The target is a protein from an unclassified Leptolyngbyaceae cyanobacterium that contains a type I restriction-modification DNA specificity domain. The sequence used here may be just one domain of it.

Target sequence: MIRPIPRRITHPGFTNRLLFTPEGSLLVGGHGTLGEGEVFGRTVFVSSDLASCALTQDMLRIWVQSGYAELAYTYFSTMVGFRLLRSTAVGTKILSLRPDLLRALPFPEISIANHSSINAHVQAAMEARVTAANAEKEAVRTIEEEVLPEWLA

Starting design, an 89-residue minibinder: SSERQIRRAKRNIAMMERNIDLLERLRKENGGSAMDDEEYEDVMEVIRTKLEELEEDRRIVAREDSDAARRIDALIRRYRNFMRRLRAR

Modelled complex:
Amino acid sequence: MIRPIPRRITHPGFTNRLLFTPEGSLLVGGHGTLGEGEVFGRTVFVSSDLASCALTQDMLRIWVQSGYAELAYTYFSTMVGFRLLRSTAVGTKILSLRPDLLRALPFPEISIANHSSINAHVQAAMEARVTAANAEKEAVRTIEEEVLPEWLA
Amino acid sequence: SSERQIRRAKRNIAMMERNIDLLERLRKENGGSAMDDEEYEDVMEVIRTKLEELEEDRRIVAREDSDAARRIDALIRRYRNFMRRLRAR
């Protein structure tokens, strides 16, 4: 039997909320329109560079069983998985994903070998993304701390 | 294999350490303010789930890596302590 992987799905809040978005969870655009370029139904893996970043109420936080977040991210990034996520939408103009339907989505069974390979690839991709994000921050810091003070003095 | 399971458990330790560091920092930044009931229930459920996973990882590494076992025990204590403090809100 295929079981839903997400164990808890919530919306981040702005007021009186702890914005806990742990590394290894997923974010999904939970409101929007169906345009192909829209964020609605798009999945983001929370790497260390994204943990604790400010979020809008339009994002769903999805906690996944340990070891399965990379697989869920990859699956929901395929056209099939993306369309399945969007199939849980309700509304006519501004759509919302239903958490109860998201929890019930089928998830494919996978061999141990394929699961390990997917985890390794996603982990490598996330490490590269964190490295790139840190490099960008250092470049900005150099401008802000080394260049602009002298130029604007 | 058992070695593969142990490596997965050890990778999880570092991630879980970063996540509890983040959780404790976020709570401090909120000054211990009242948390709405929805966020409280979400955080509590996430912590309960992670504790179950840590207990399983503890069994996996028990005889094979004493340092990893010690780190998992510390994590379990930290997550349990955090839950207890939230209940006292």

The site spans target loops and strands. The binder's first two helices and their connecting loop lie across a hydrophobic patch (Leu18, Phe20, Pro22, Trp63) bordered by charged and polar target residues (Arg8, Arg17, Glu23, Arg61, Ser66). All structures and binding effects here come from computed models, and none is measured. Each round makes substitutions in the best design so far, called the reference.

Round 1 tries N12Y, and predicted affinity is lower. Asn12, in the binder's first helix, hydrogen bonds to target Ser66. The variant cannot be placed reliably, but a large ring may fit poorly where a short polar side chain makes that bond.

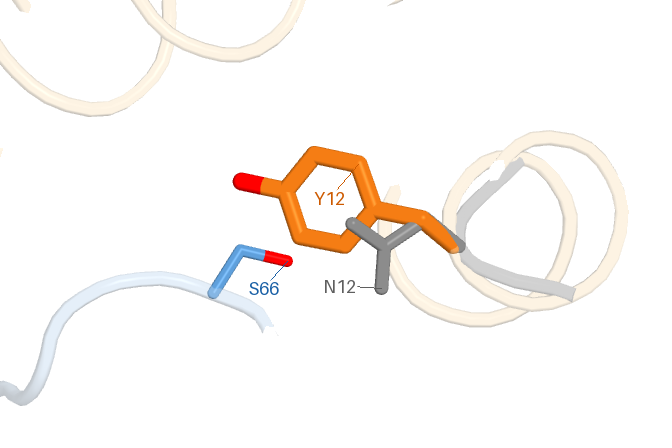
N12Y on the reference pose near target Ser66, with the old side chain gray, the new one orange and target residues blue. Here and below, any dashes link polar atoms that lie close in one sampled model; the text counts only contacts that most of the models share.

Round 2, M15K + E45Y, gives a predicted loss. In the reference, binder Met15 rests against target Glu23, and Glu45 in the second helix rests against target Arg8. Both contacts are altered at once and the new binding mode is uncertain, so neither substitution can be singled out.

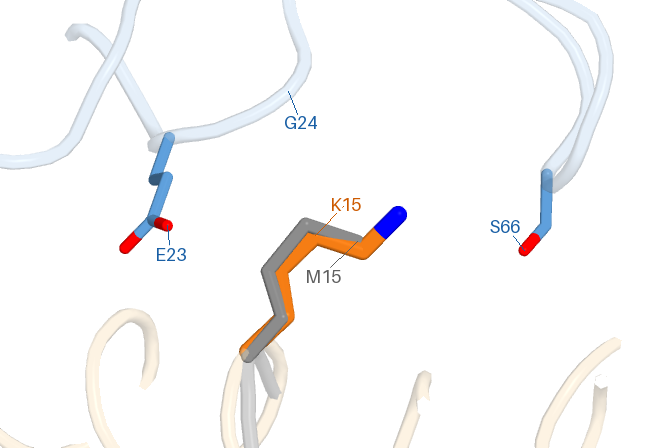
M15K overlaid on the reference, with target Glu23, Gly24 and Ser66.

In round 3, R27L + E53N is a poorer predicted binder. Binder Arg27 only grazes target Leu18, whereas Glu53 lies against target Ser66 and hydrogen bonds to its backbone. A neutral amide may serve that loop less well than a carboxylate, though there is no dependable model to check this against.

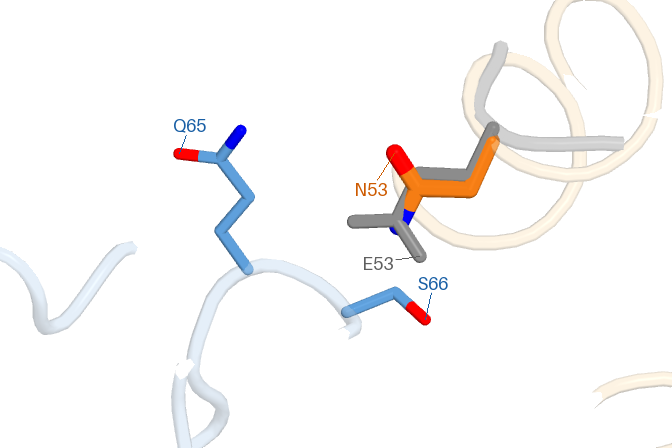
E53N in the reference pose, beside target Gln65 and Ser66.

With N19D + R63G in round 4, predicted affinity falls. Binder Asn19 sits against target Phe20, Pro22 and Glu23 and hydrogen bonds to the Glu23 backbone, while binder Arg63, in a loop, has no lasting target contact. The variant's placement is unresolved, but Asp gives up the amide's hydrogen bond donor and brings negative charge toward Glu23.

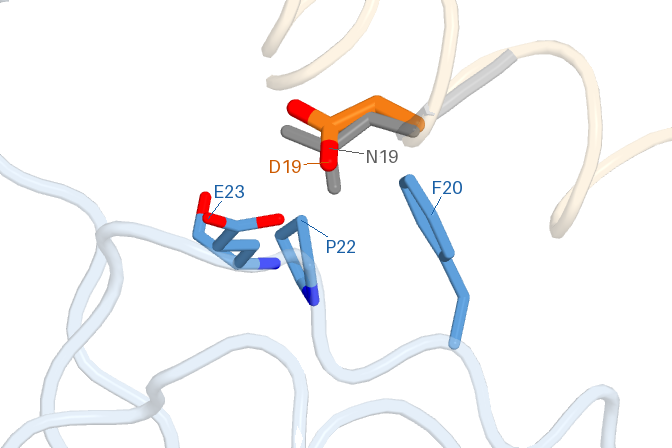
N19D superposed on the reference, among target Phe20, Pro22 and Glu23.

Round 5's R4K + R27F is expected to be a weaker binder. Both binder arginines are peripheral, with Arg4 brushing target Ile112 and Ser116 and Arg27 brushing target Leu18. Such faint contacts do not explain the result, and the variant has no trustworthy pose.

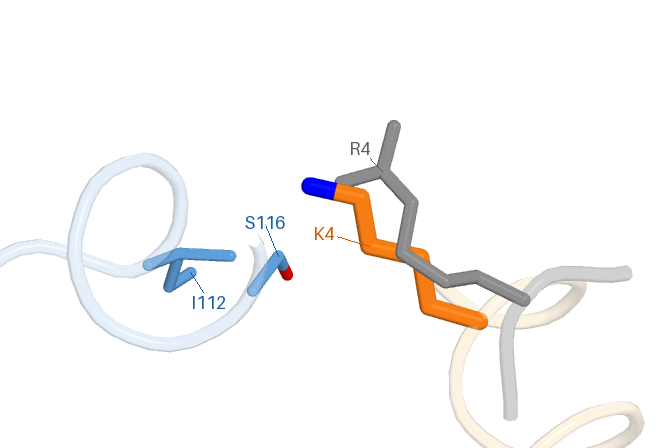
R4K on the reference pose, with target Ile112 and Ser116.

Round 6 tests R11F, a predicted loss. Binder Arg11, in the first helix, hardly reaches target Gln123. In this arrangement a phenyl ring may have little to lie against, although its actual position is uncertain.

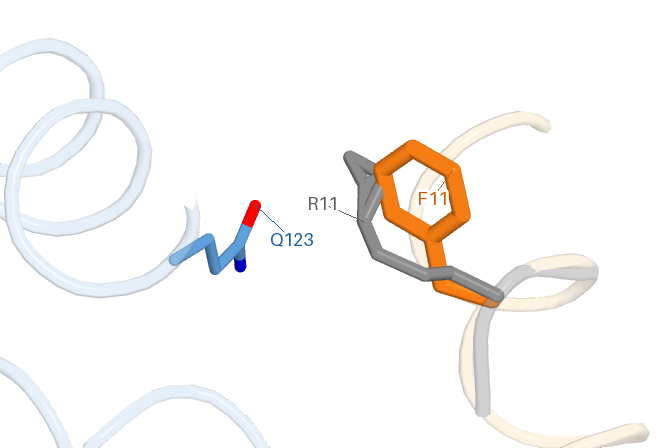
R11F overlaid on the reference, near target Gln123.

For N19E in round 7, predicted affinity is lower. No reliable complex emerges, but this time position 19 changes alone. Like Asp, Glu cannot donate the amide's hydrogen bond and puts an acid beside target Glu23, which suggests that this position suits a neutral donor.

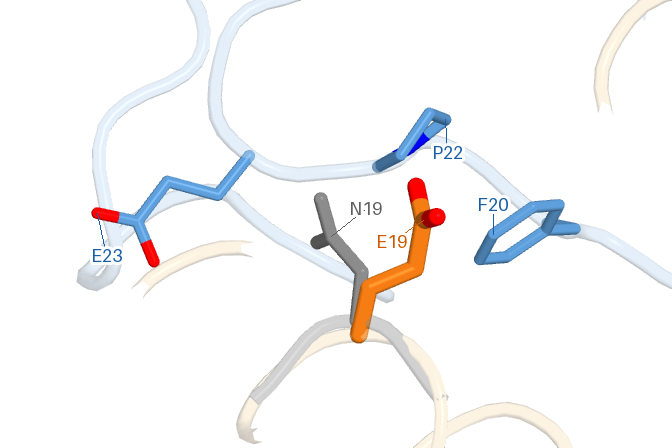
N19E in the reference pose, next to target Phe20, Pro22 and Glu23.

Round 8 makes L23Q + E39H, which is a poorer predicted binder. Binder Leu23 covers target Phe20, and Glu39 lies against target Arg17 and Leu18 while forming a salt bridge with Arg61. The new contacts are unknown, and either a polar group on the aromatic ring or the missing negative charge could be responsible.

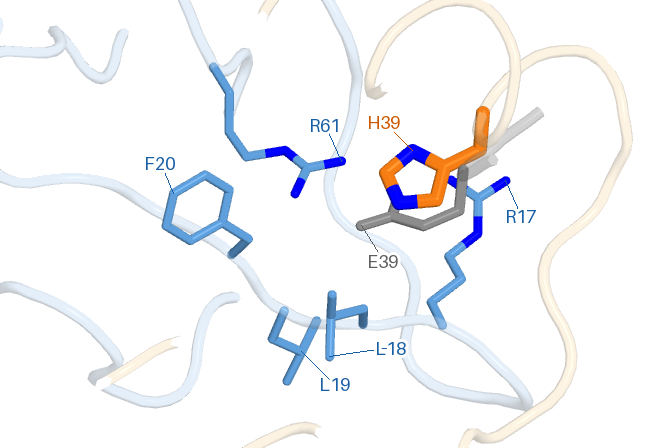
E39H superposed on the reference, with target Arg17, Leu18, Leu19, Phe20 and Arg61.

E41S + E53P brings a predicted loss in round 9. Binder Glu41 only skims target Arg8, but Glu53 holds the Ser66 loop. Proline cannot make that side-chain hydrogen bond and tends to distort helices, a plausible explanation in the absence of a well-defined pose.

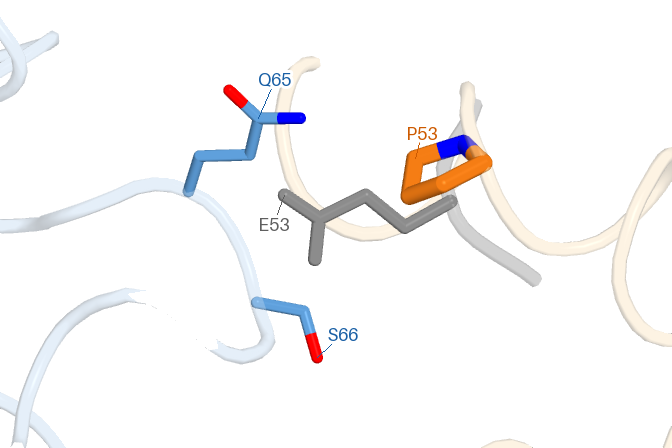
E53P on the reference pose, near target Gln65 and Ser66.

In round 10, E41W + D42Q is expected to be a weaker binder. Binder Asp42 forms a salt bridge with target Arg8 and touches Thr10. The variant does not dock convincingly, perhaps because two acids disappear from a surface facing arginines.

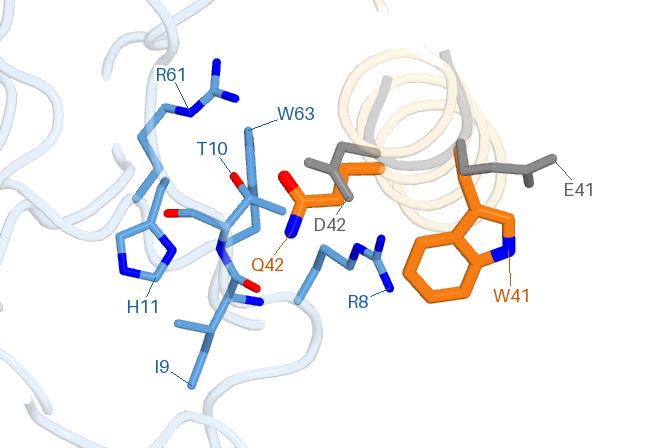
D42Q and E41W overlaid on the reference, with target Arg8, Ile9, Thr10, His11, Arg61 and Trp63.

Round 11 makes R8M + M15R, and predicted affinity is higher. Binder Arg15 keeps the contact Met15 had with target Glu23, adds Gly24, and forms salt bridges with both Glu23 and Glu70. Binder Met8 lightly touches target His115 and Asn119, where the arginine had no stable partner. The pose shifts, bringing binder Val43 onto target Phe20 and letting binder Lys50 hydrogen bond to Ser66 and the Val64 backbone.

A guanidinium group is well suited to bridging two acids. Lys15 was also positive but came with a different partner substitution, so the two rounds cannot rank Arg against Lys. R8M + M15R becomes the reference.

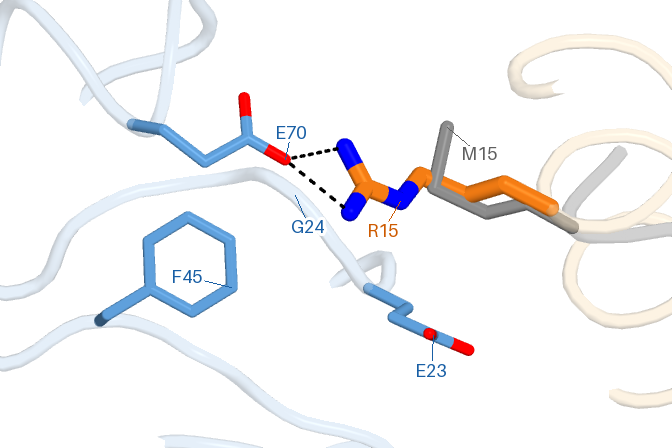
M15R with target Glu23, Gly24, Phe45 and Glu70.

Round 12, E53D, yields a predicted gain. Binder Asp53 does what Glu53 does in the reference, lying against target Gln65 and Ser66 and hydrogen bonding to Ser66, including its backbone. The new contacts are elsewhere: binder Gln5 meets target Ile112, and binder Met8 meets Ile112 and Ser116. The shorter acid may let the first helix settle closer. E53D is carried forward.

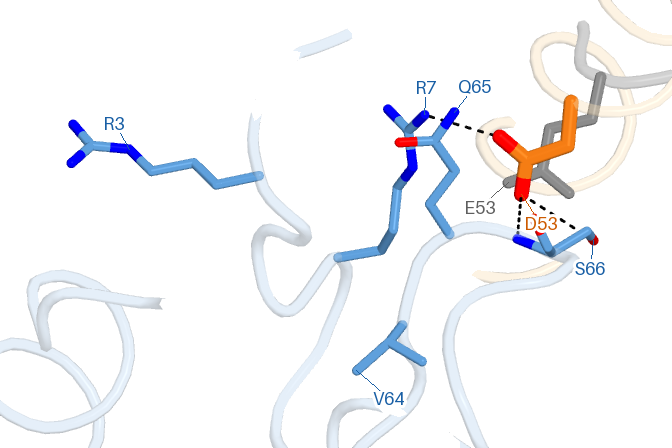
E53D with target Arg3, Arg7, Val64, Gln65 and Ser66.

With L22M + D36S in round 13, predicted affinity drops. Binder Met22 retains the leucine's contacts with target Ala51 and Ser52 and adds Phe20. In the binder's loop, Ser36 exchanges a faint contact with target Arg17 for one with Asn16. However, binder Leu26 leaves target Leu18, and binder Lys50 loses its bond to the Val64 backbone. These losses may outweigh the added packing, so the reference stays.

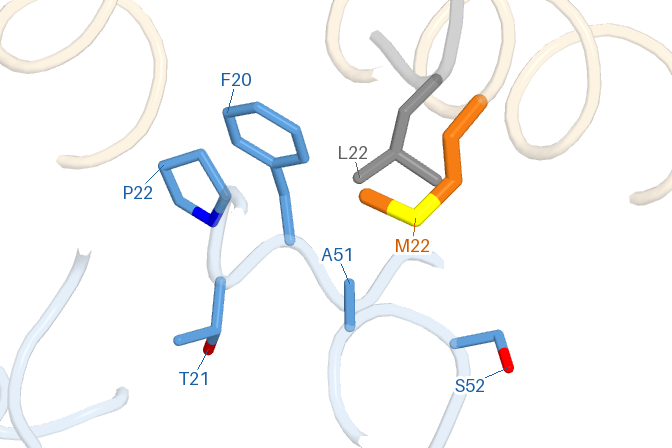
L22M with target Phe20, Thr21, Pro22, Ala51 and Ser52.

In round 14, N12D + V46M is a better predicted binder. Binder Asn12 lies against target Ser66 and bonds to the Gly67 backbone, while Asp12 bonds to Ser66. Binder Met46 covers target Phe20 and Trp63 as valine did, and its longer, flexible chain may fit the rings more closely. Binder Leu26 picks up target Ser52, but the contacts of Leu26 with Leu18 and of Met8 with Ile112 are lost. The contacts reveal no clear cause, and both substitutions enter the reference.

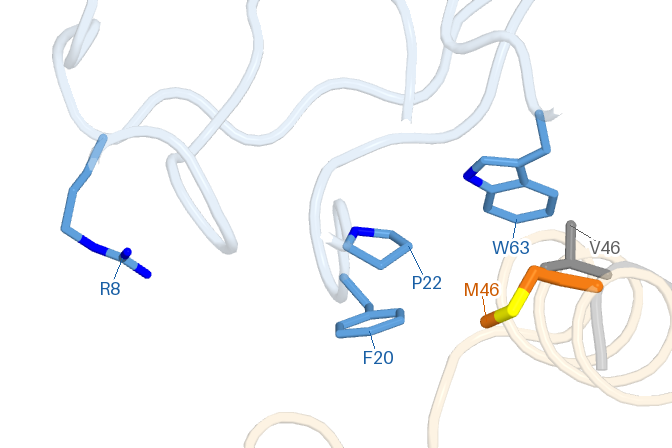
V46M with target Arg8, Phe20, Pro22 and Trp63.

V43I, in round 15, is a predicted loss. Binder Val43 just reaches target Trp63, whereas Ile43 sits against Phe20. This apparently useful contact does not account for the outcome, though the extra methylene may crowd the patch. Val43 remains.

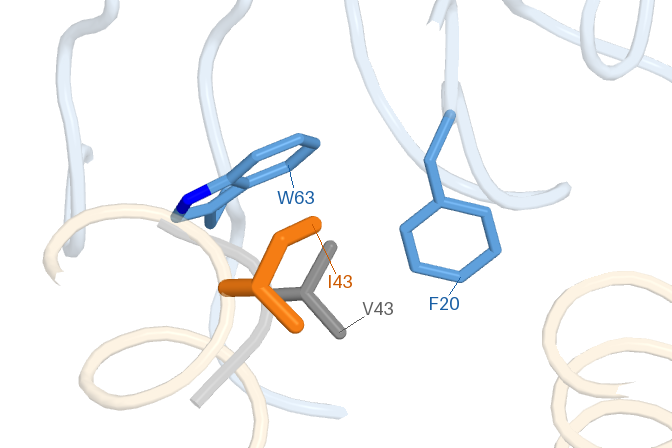
V43I with target Phe20 and Trp63.

Round 16 makes R11F + T49M, which is expected to be a stronger binder. Binder Arg11 hydrogen bonds to target Gln123 in the reference, and Phe11 instead lies across Gly67, Glu70, Asn119 and Gln123. Binder Met49 reaches target Trp63, where threonine had no consistent contact. The pose moves again: binder Arg4 bonds to the target's Ile110 backbone, Arg7 bonds to Ser116, and Met8 meets Gly67. The same three-helix-turn region loses the contacts of binder Arg4, Gln5 and Met8 with target Ala113, Ile112 and Ser116, respectively.

R11F alone lowered predicted affinity in round 6, so its value may depend on the shifted pose, or Met49 may supply the gain. Both substitutions are kept.

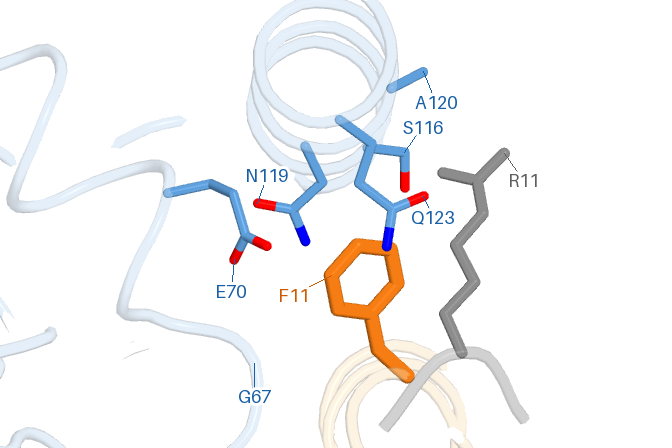
R11F with target Gly67, Glu70, Ser116, Asn119, Ala120 and Gln123.

The best design is R8M + R11F + N12D + M15R + V46M + T49M + E53D, a far better predicted binder than the start, with a confidently modelled interface.

Final sequence: SSERQIRMAKFDIARMERNIDLLERLRKENGGSAMDDEEYEDVMEMIRMKLEDLEEDRRIVAREDSDAARRIDALIRRYRNFMRRLRAR

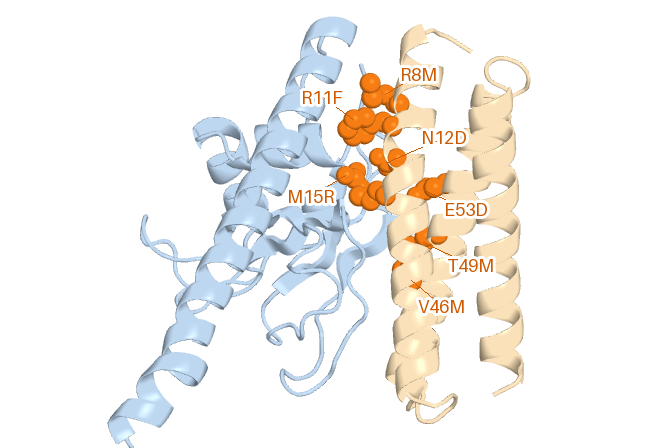
The final complex, with the target pale blue, the binder pale orange and side chains that differ from the start as orange spheres.

The predictions favor hydrophobic side chains over the target's aromatic patch, with binder Leu22, Leu23 and Leu26 on Phe20, Met46 on Phe20 and Trp63, and Met49 on Trp63. In the final pose, binder Met8 and Phe11 extend this packing to the target's Gly67 loop and the helix bearing His115, Asn119 and Gln123.

Around that core, they favor complementary charges. Binder Arg15 and Arg18 pair with target Glu70 and Glu23, and binder Glu38, Glu39 and Asp42 pair with target Arg17 and Arg61. Binder position 19 suits a neutral amide. The Ser66 loop suits short polar side chains, here binder Asp12 and Asp57, although Asp12 sits close to the like charge of target Glu70. Asp at binder position 53 gives a predicted gain when introduced, but is not among the final contacts.

The predictions argue against an acid at binder position 19, Tyr at 12 and Ile at 43. Less certainly, because those substitutions came in pairs, they also argue against removing the acids at 39, 42 and 53.